The surface of the sporulation-specific cell division protein SsgB that this minibinder covers is made mostly of beta strands and the loops around them. It mixes nonpolar side chains, including a tryptophan and several valines, with acidic and basic ones.

Target sequence: MSVVEQYARAHIVTDEEDPGAVPVVLRYDPDRDPRSVRVGLPGPHEWTFSRALLERGLRAPVESGAVRVWPCGRVQAVVEFHSDNGVEVVQFESKTLVRFLRRTYTEEPVGA

Starting binder sequence: NKEEEEAARKSLNIRLKIRRTAIEKGEVTLADLGKVAQLKLDYVKGSPVLYREAQEGLRELAEMLQ

Backbone model:
Amino acid sequence: MSVVEQYARAHIVTDEEDPGAVPVVLRYDPDRDPRSVRVGLPGPHEWTFSRALLERGLRAPVESGAVRVWPCGRVQAVVEFHSDNGVEVVQFESKTLVRFLRRTYTEEPVGA
Amino acid sequence: NKEEEEAARKSLNIRLKIRRTAIEKGEVTLADLGKVAQLKLDYVKGSPVLYREAQEGLRELAEMLQ
């Protein structure tokens, strides 16, 4: 079983003028935890949350704990990361998240 | 409290900004907006002002799609 690592560009959305697309890293480590995914943002920020939540969030708004995921039309999806310091809102192309999820199912443990 | 309300307002404005931008790009349909409307109202519970602001924002977005 191999770690899935996918580099992508996403938009961090604020109430001010946005700086443009930023690099993010999508990770899945089935040996560590086959049910979770990680999103690495600039400024050594990393979030771990449920793969199932991400998948469901591509079809309809869902939330669990500090994470909300919702589709914005057919081509964009939004992931919100909530903390004591506020919310970090990251907008992805939906196809990027779909491709990542498909790759994670290829690396899922057999008989798990 | 006042700080929690202000953080909630900022989050509401960011969410509305995302939808407004998508509408301007032609990436959102009226059906897509309806799904968003179902989610919005539980976000601002306990604040009649924020509830009203959310409804006004959603109405404005719907008008952009007409």

On the target, the strands contribute R68, W70, P71, C72, Q76, V78, E80, H82, V87, V89 and Q91. The neighbouring loops add V13 to E16, D18, P61 and G73 to V75. The binder is a helical chain of 66 residues, and its starting version cannot be placed on the target with confidence.

Every structure and outcome here reflects a computed view of the interface, and none comes from a laboratory measurement. Each round makes one substitution in the parent, meaning the best design up to that point.

Round 1 makes I18L in the binder's first helix. With the parent's placement uncertain, the contacts of I18 are unknown. According to the prediction, the variant binds the target worse than the parent, and it is set aside. Its own placement is also uncertain. Leucine keeps the size and nonpolar character of isoleucine while moving the branch point, but no contact can be named to explain the loss.

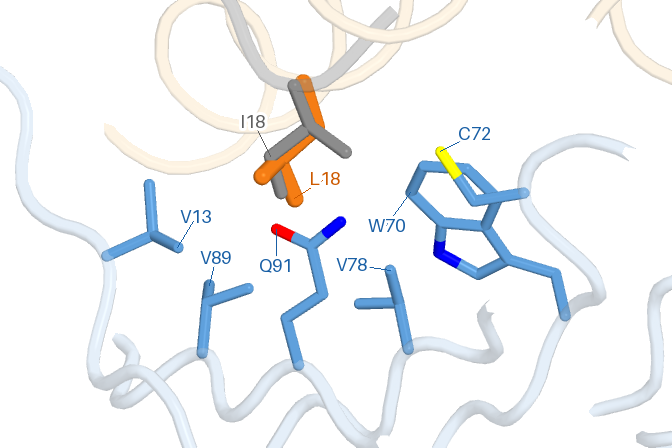
Close-up of I18L, with the old side chain in gray, the new one in orange, and target residues V13, W70, C72, V78, V89 and Q91 in blue. Dashes in these pictures mark polar contacts in a single prediction; a bond that most other predictions lack is treated as absent in the text.

Round 2 makes I14N, one turn earlier in the same helix, where the partners of I14 are likewise undefined. The variant is predicted to lose affinity and is dropped. It has no reliable placement either. Asparagine is more polar than isoleucine and poorly suited to the middle of a helix, so either property could be responsible.

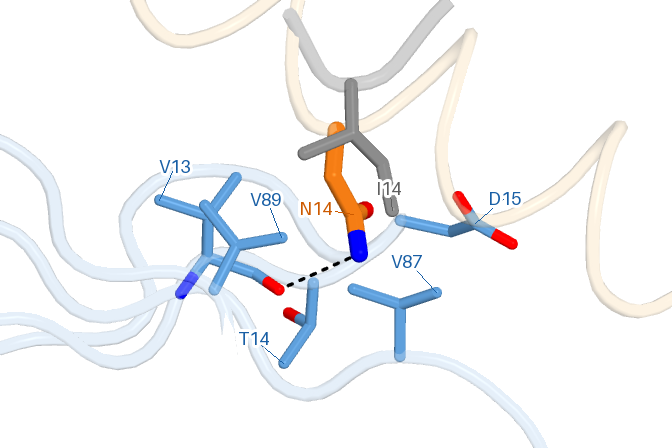
Close-up of I14N with target residues V13, T14, D15, V87 and V89.

Round 3 makes L39R in the second helix, putting a positive charge in place of a leucine with no assignable contacts. Interaction with the target is expected to be essentially unaffected, and the parent stays. The complex remains poorly defined, which suggests that neither leucine nor arginine here is enough to anchor the binder.

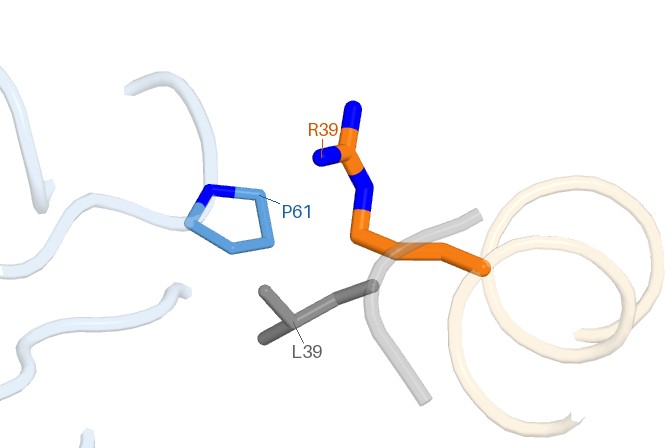
Close-up of L39R with target residue P61.

Round 4 makes K10M in the first helix, exchanging a lysine of unknown contacts for an uncharged side chain of similar length. K10M weakens predicted binding and is not kept. The variant's position on the target is unresolved, so the cause is unclear.

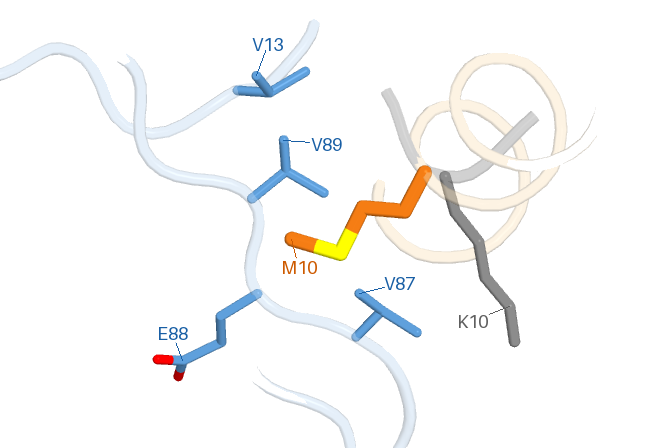
Close-up of K10M, with the old binder laid onto the new pose and target residues V13, V87, E88 and V89 drawn.

Round 5 makes K17L, replacing another first-helix lysine whose partners cannot be assigned. The variant is computed to bind worse than the parent and is discarded. No dependable contacts emerge for L17. Both this substitution and K10M remove a positive charge, which may matter against a surface with acidic loops, although such uncertain structures cannot confirm it.

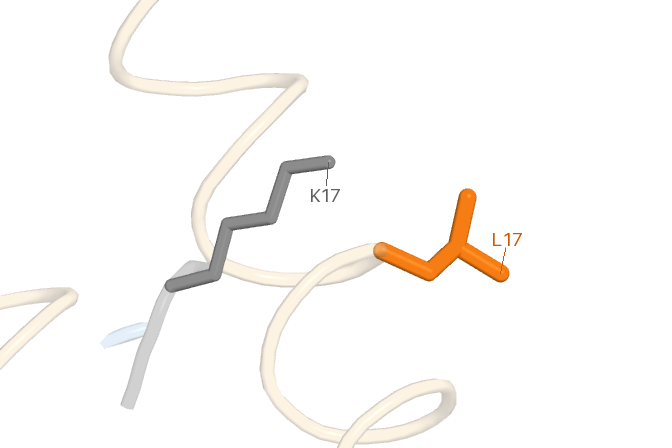
Close-up of K17L, with the old binder laid onto the new pose and no target residue near enough to draw.

Round 6 makes L39F, returning to the second-helix leucine, which still has no defined partners. The variant gains predicted affinity and becomes the parent. The binder now takes a defined position, with F39 resting against target P61. Aromatic rings stack well on proline, and a broad, flat face plausibly offers a foothold that neither leucine nor arginine supplies.

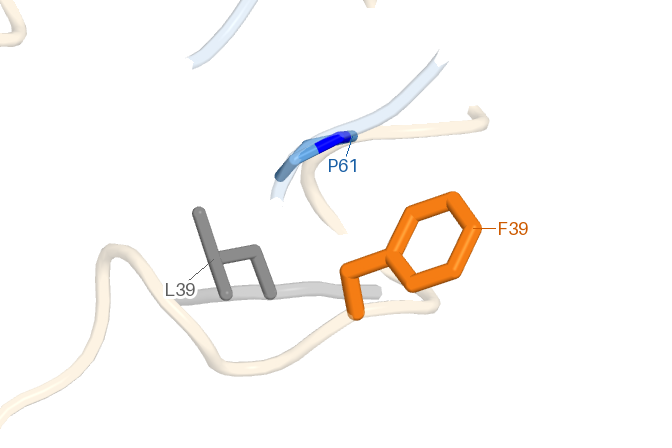
Close-up of L39F with target residue P61.

Round 7 makes K40F at the adjacent position, where the lysine has no consistent contact with the target. Interaction is predicted to be strongly disfavoured, and K40 stays. The variant can no longer be placed reliably. One possibility is that, in this parent, a second exposed ring makes competing orientations similarly attractive, but the contacts offer no explanation.

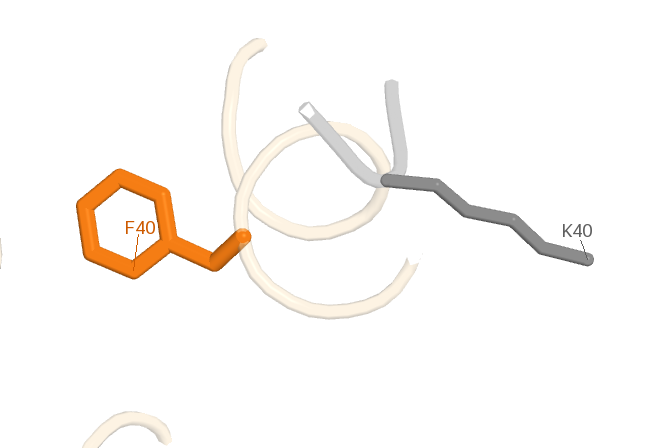
Close-up of K40F, with the variant laid onto the earlier design's pose and no target residue near enough to draw.

Round 8 makes L41W, at a second-helix leucine that does not regularly touch the target. L41W weakens modelled binding and is dropped. W41 finds no lasting partner either. Elsewhere, binder I14 loses its contact with target D15, and binder D42 comes close to the similarly charged target E63. The bulky ring may therefore act indirectly, shifting the binder into a less favourable position.

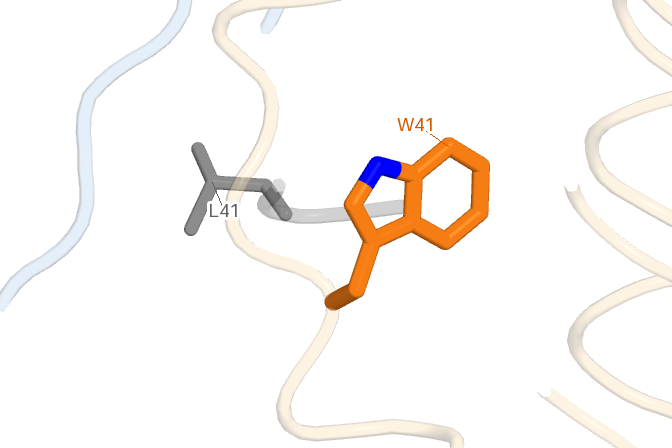
Close-up of L41W, with the old binder laid onto the new pose and no target residue near enough to draw.

Round 9 makes S11V in the first helix, where the serine only grazes target V87. The variant shows a large gain in predicted affinity and becomes the parent, carrying L39F with it. V11 now sits firmly against V87. The likely reason is that a small hydroxyl group offers little to a nonpolar neighbour, whereas valine's two methyl groups can fill the gap and exclude water.

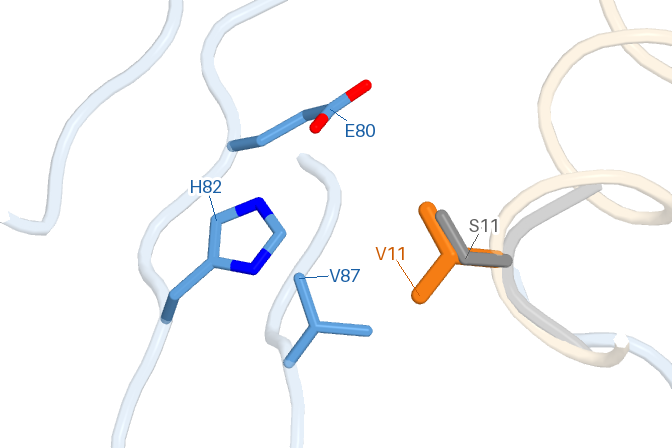
Close-up of S11V with target residues E80, H82 and V87.

Round 10 makes K40F in the parent that now contains V11, where K40 still lacks a regular target partner. Interaction is predicted to be favoured, and the substitution is carried forward. F40 lies against target W70. Binder R19 gains a contact with target C72 and a hydrogen bond to the backbone of target P71, while binder V36 meets target P61. In exchange, binder R15 stops packing against target R68, and binder L41 loses its contacts with P61 and R68.

The same substitution thus has opposite outcomes in rounds 7 and 10, and the two parents differ only at position 11. V11 may hold the first helix well enough for the new ring to settle on W70. A substitution's effect can depend heavily on the rest of the interface.

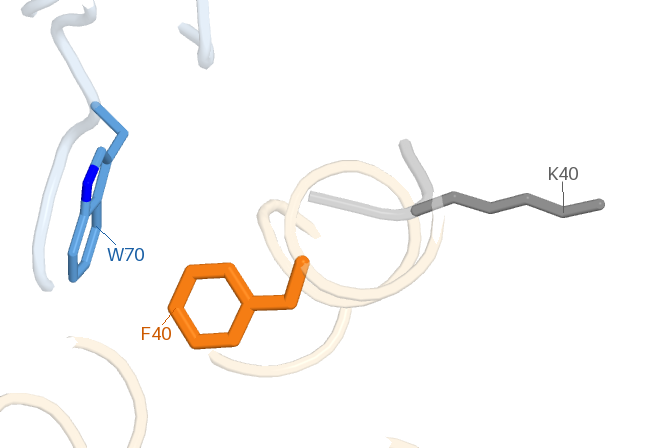
Close-up of K40F, with the old binder laid onto the new pose and target residue W70 drawn.

Round 11 makes R19V in the first helix. The arginine touches target W70 and C72 and donates a hydrogen bond to the backbone of P71. According to the prediction, the variant binds far better than the parent, which it replaces. V19 retains only the W70 contact, while binder V11 loses touch with target H82, and binder K17 with target V13. These losses do not explain the improvement. Possibly a compact nonpolar side chain suits the tryptophan better than a long, charged one that must give up both mobility and water to bind.

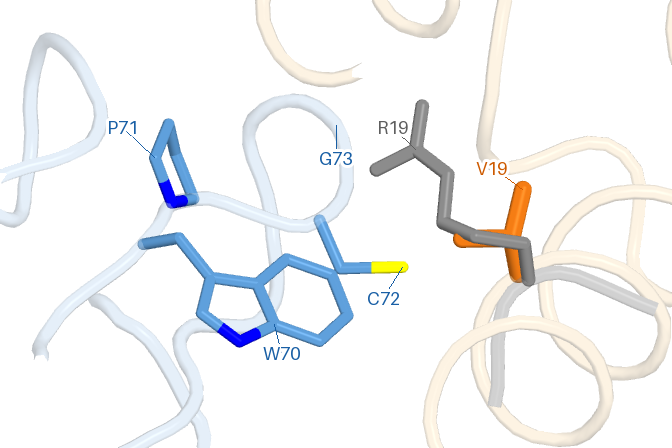
Close-up of R19V with target residues W70, P71, C72 and G73.

Round 12 makes G57A in the third helix, at a glycine with no persistent target contact. The variant keeps about the same predicted affinity, and the parent is retained. A57 also has no regular partner, although binder K17 regains its contact with target V13. Alanine generally stabilizes helices relative to glycine, but any such benefit does not show in the outcome.

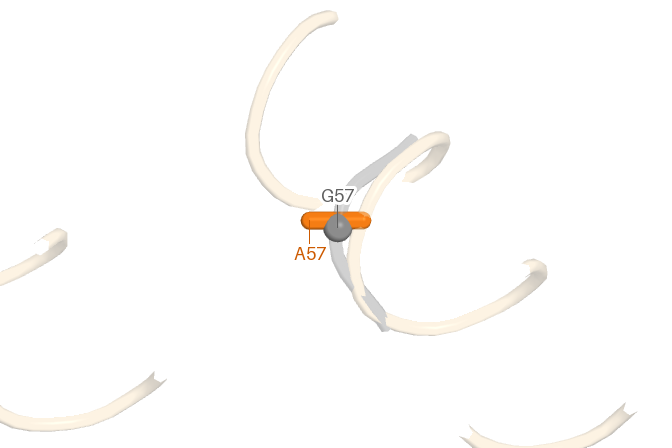
Close-up of G57A, with no target residue near enough to draw.

Round 13 makes I14M in the first helix, where the isoleucine now nestles against target V13, T14, D15 and V89. Interaction is expected to be largely unaffected, so I14 stays. M14 reaches the same residues, suggesting that this spot accepts nonpolar side chains of more than one shape. That reading also fits the loss with polar asparagine in round 2, although the parent there is different.

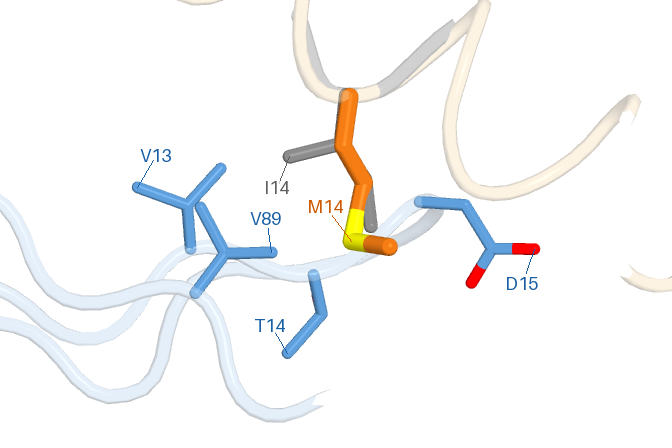
Close-up of I14M with target residues V13, T14, D15 and V89.

Round 14 makes F39W in the second helix, where the phenylalanine contacts target P61, R68 and W70. F39W leaves predicted binding about unchanged and is not adopted. W39 keeps those partners and adds a hydrogen bond to target E63, while binder V11 and K17 regain target H82 and V13, respectively. The aromatic face probably does the useful work in both designs, and the added hydrogen bond may merely replace one made with water.

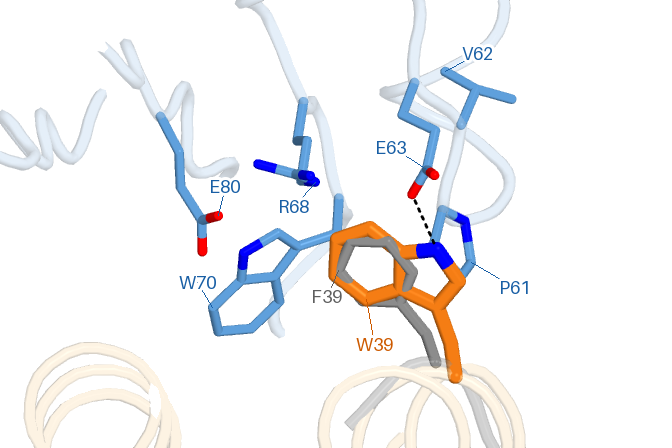
Close-up of F39W with target residues P61, V62, E63, R68, W70 and E80.

Round 15 makes I18L in the current parent, where this first-helix isoleucine lies against target V13, W70, C72 and V78. The variant is computed to bind about as well as the parent, and I18 stays. L18 trades C72 for target Q91 and keeps the other partners. Binder E27 gains a backbone-to-backbone hydrogen bond with target R74, while binder K17 loses its salt bridge to target D18 and binder V28 leaves C72. These changes may roughly cancel. Compared with round 1, a better anchored interface seems more tolerant of the altered branching.

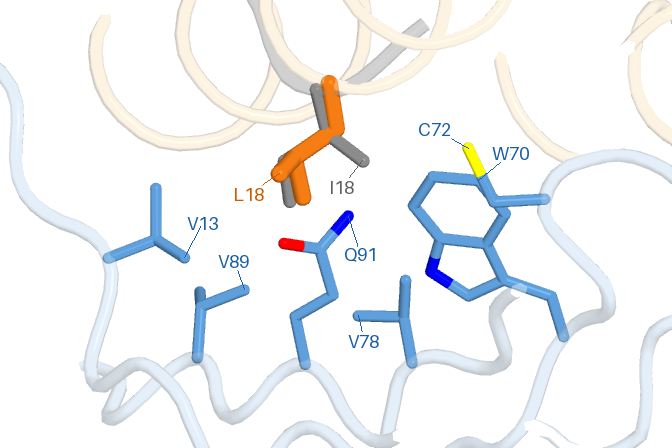
Close-up of I18L with target residues V13, W70, C72, V78, V89 and Q91.

Round 16 makes K17N in the first helix. The lysine forms a salt bridge with target D18 and a hydrogen bond to the backbone of target T14. The variant roughly keeps its predicted affinity, and the parent stands. N17 has no consistent target contact, so the lysine's polar links appear to add little here, perhaps because water competes for them. The loss with K17L in round 5 may then reflect a preference for polarity, or simply the different parent, more than a need for charge.

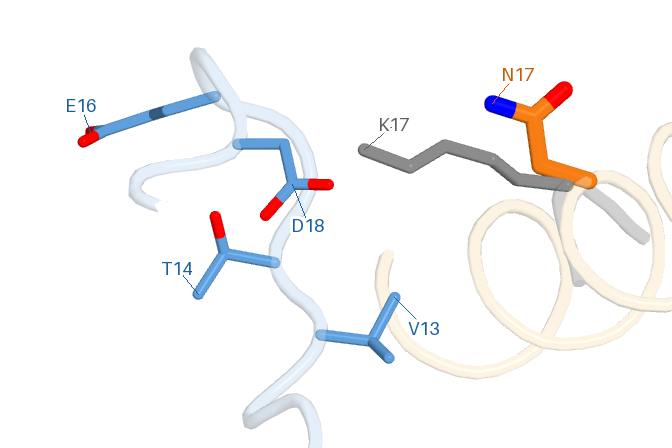
Close-up of K17N with target residues V13, T14, E16 and D18.

The best design overall is the one from round 11, which carries S11V, R19V, L39F and K40F. It is predicted to bind far better than the starting design, and its interface is modelled with confidence.

Final binder sequence: NKEEEEAARKVLNIRLKIVRTAIEKGEVTLADLGKVAQFFLDYVKGSPVLYREAQEGLRELAEMLQ

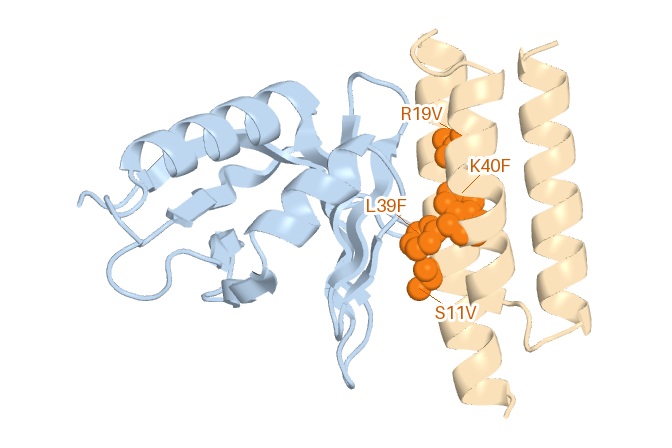
The whole final complex, with the target in pale blue, the binder in pale orange, and the side chains that differ from the start as orange spheres.

Against this surface, the predictions favour a binder that surrounds target W70 with nonpolar side chains from two helices. Binder I18 and V19 approach it from the first helix, and F39 and F40 from the second. Position 39 does best with an aromatic ring against target P61, either phenylalanine or tryptophan, and position 19 does far better with valine than with arginine. Further along the first helix, the predictions favour valine at 11 against target V87, and isoleucine or methionine at 14 against target V13 and V89. Phenylalanine at 40 helps only in the parent that already has V11, so it should be carried with that valine.

Other modelled contacts surround this core: binder R15 pairs with target E80, binder E27 hydrogen-bonds to target Q76, and binder Y43 lies against target R68 and H82. None of these is varied, so their worth is untested. Position 17 accepts lysine or asparagine, and added polar contacts alone are no guarantee of better predicted binding. The predictions argue against tryptophan at 41, which finds no partner. With less certainty, since the evidence comes from the poorly placed starting design, they also argue against asparagine at 14 and against nonpolar replacements for the lysines at 10 and 17.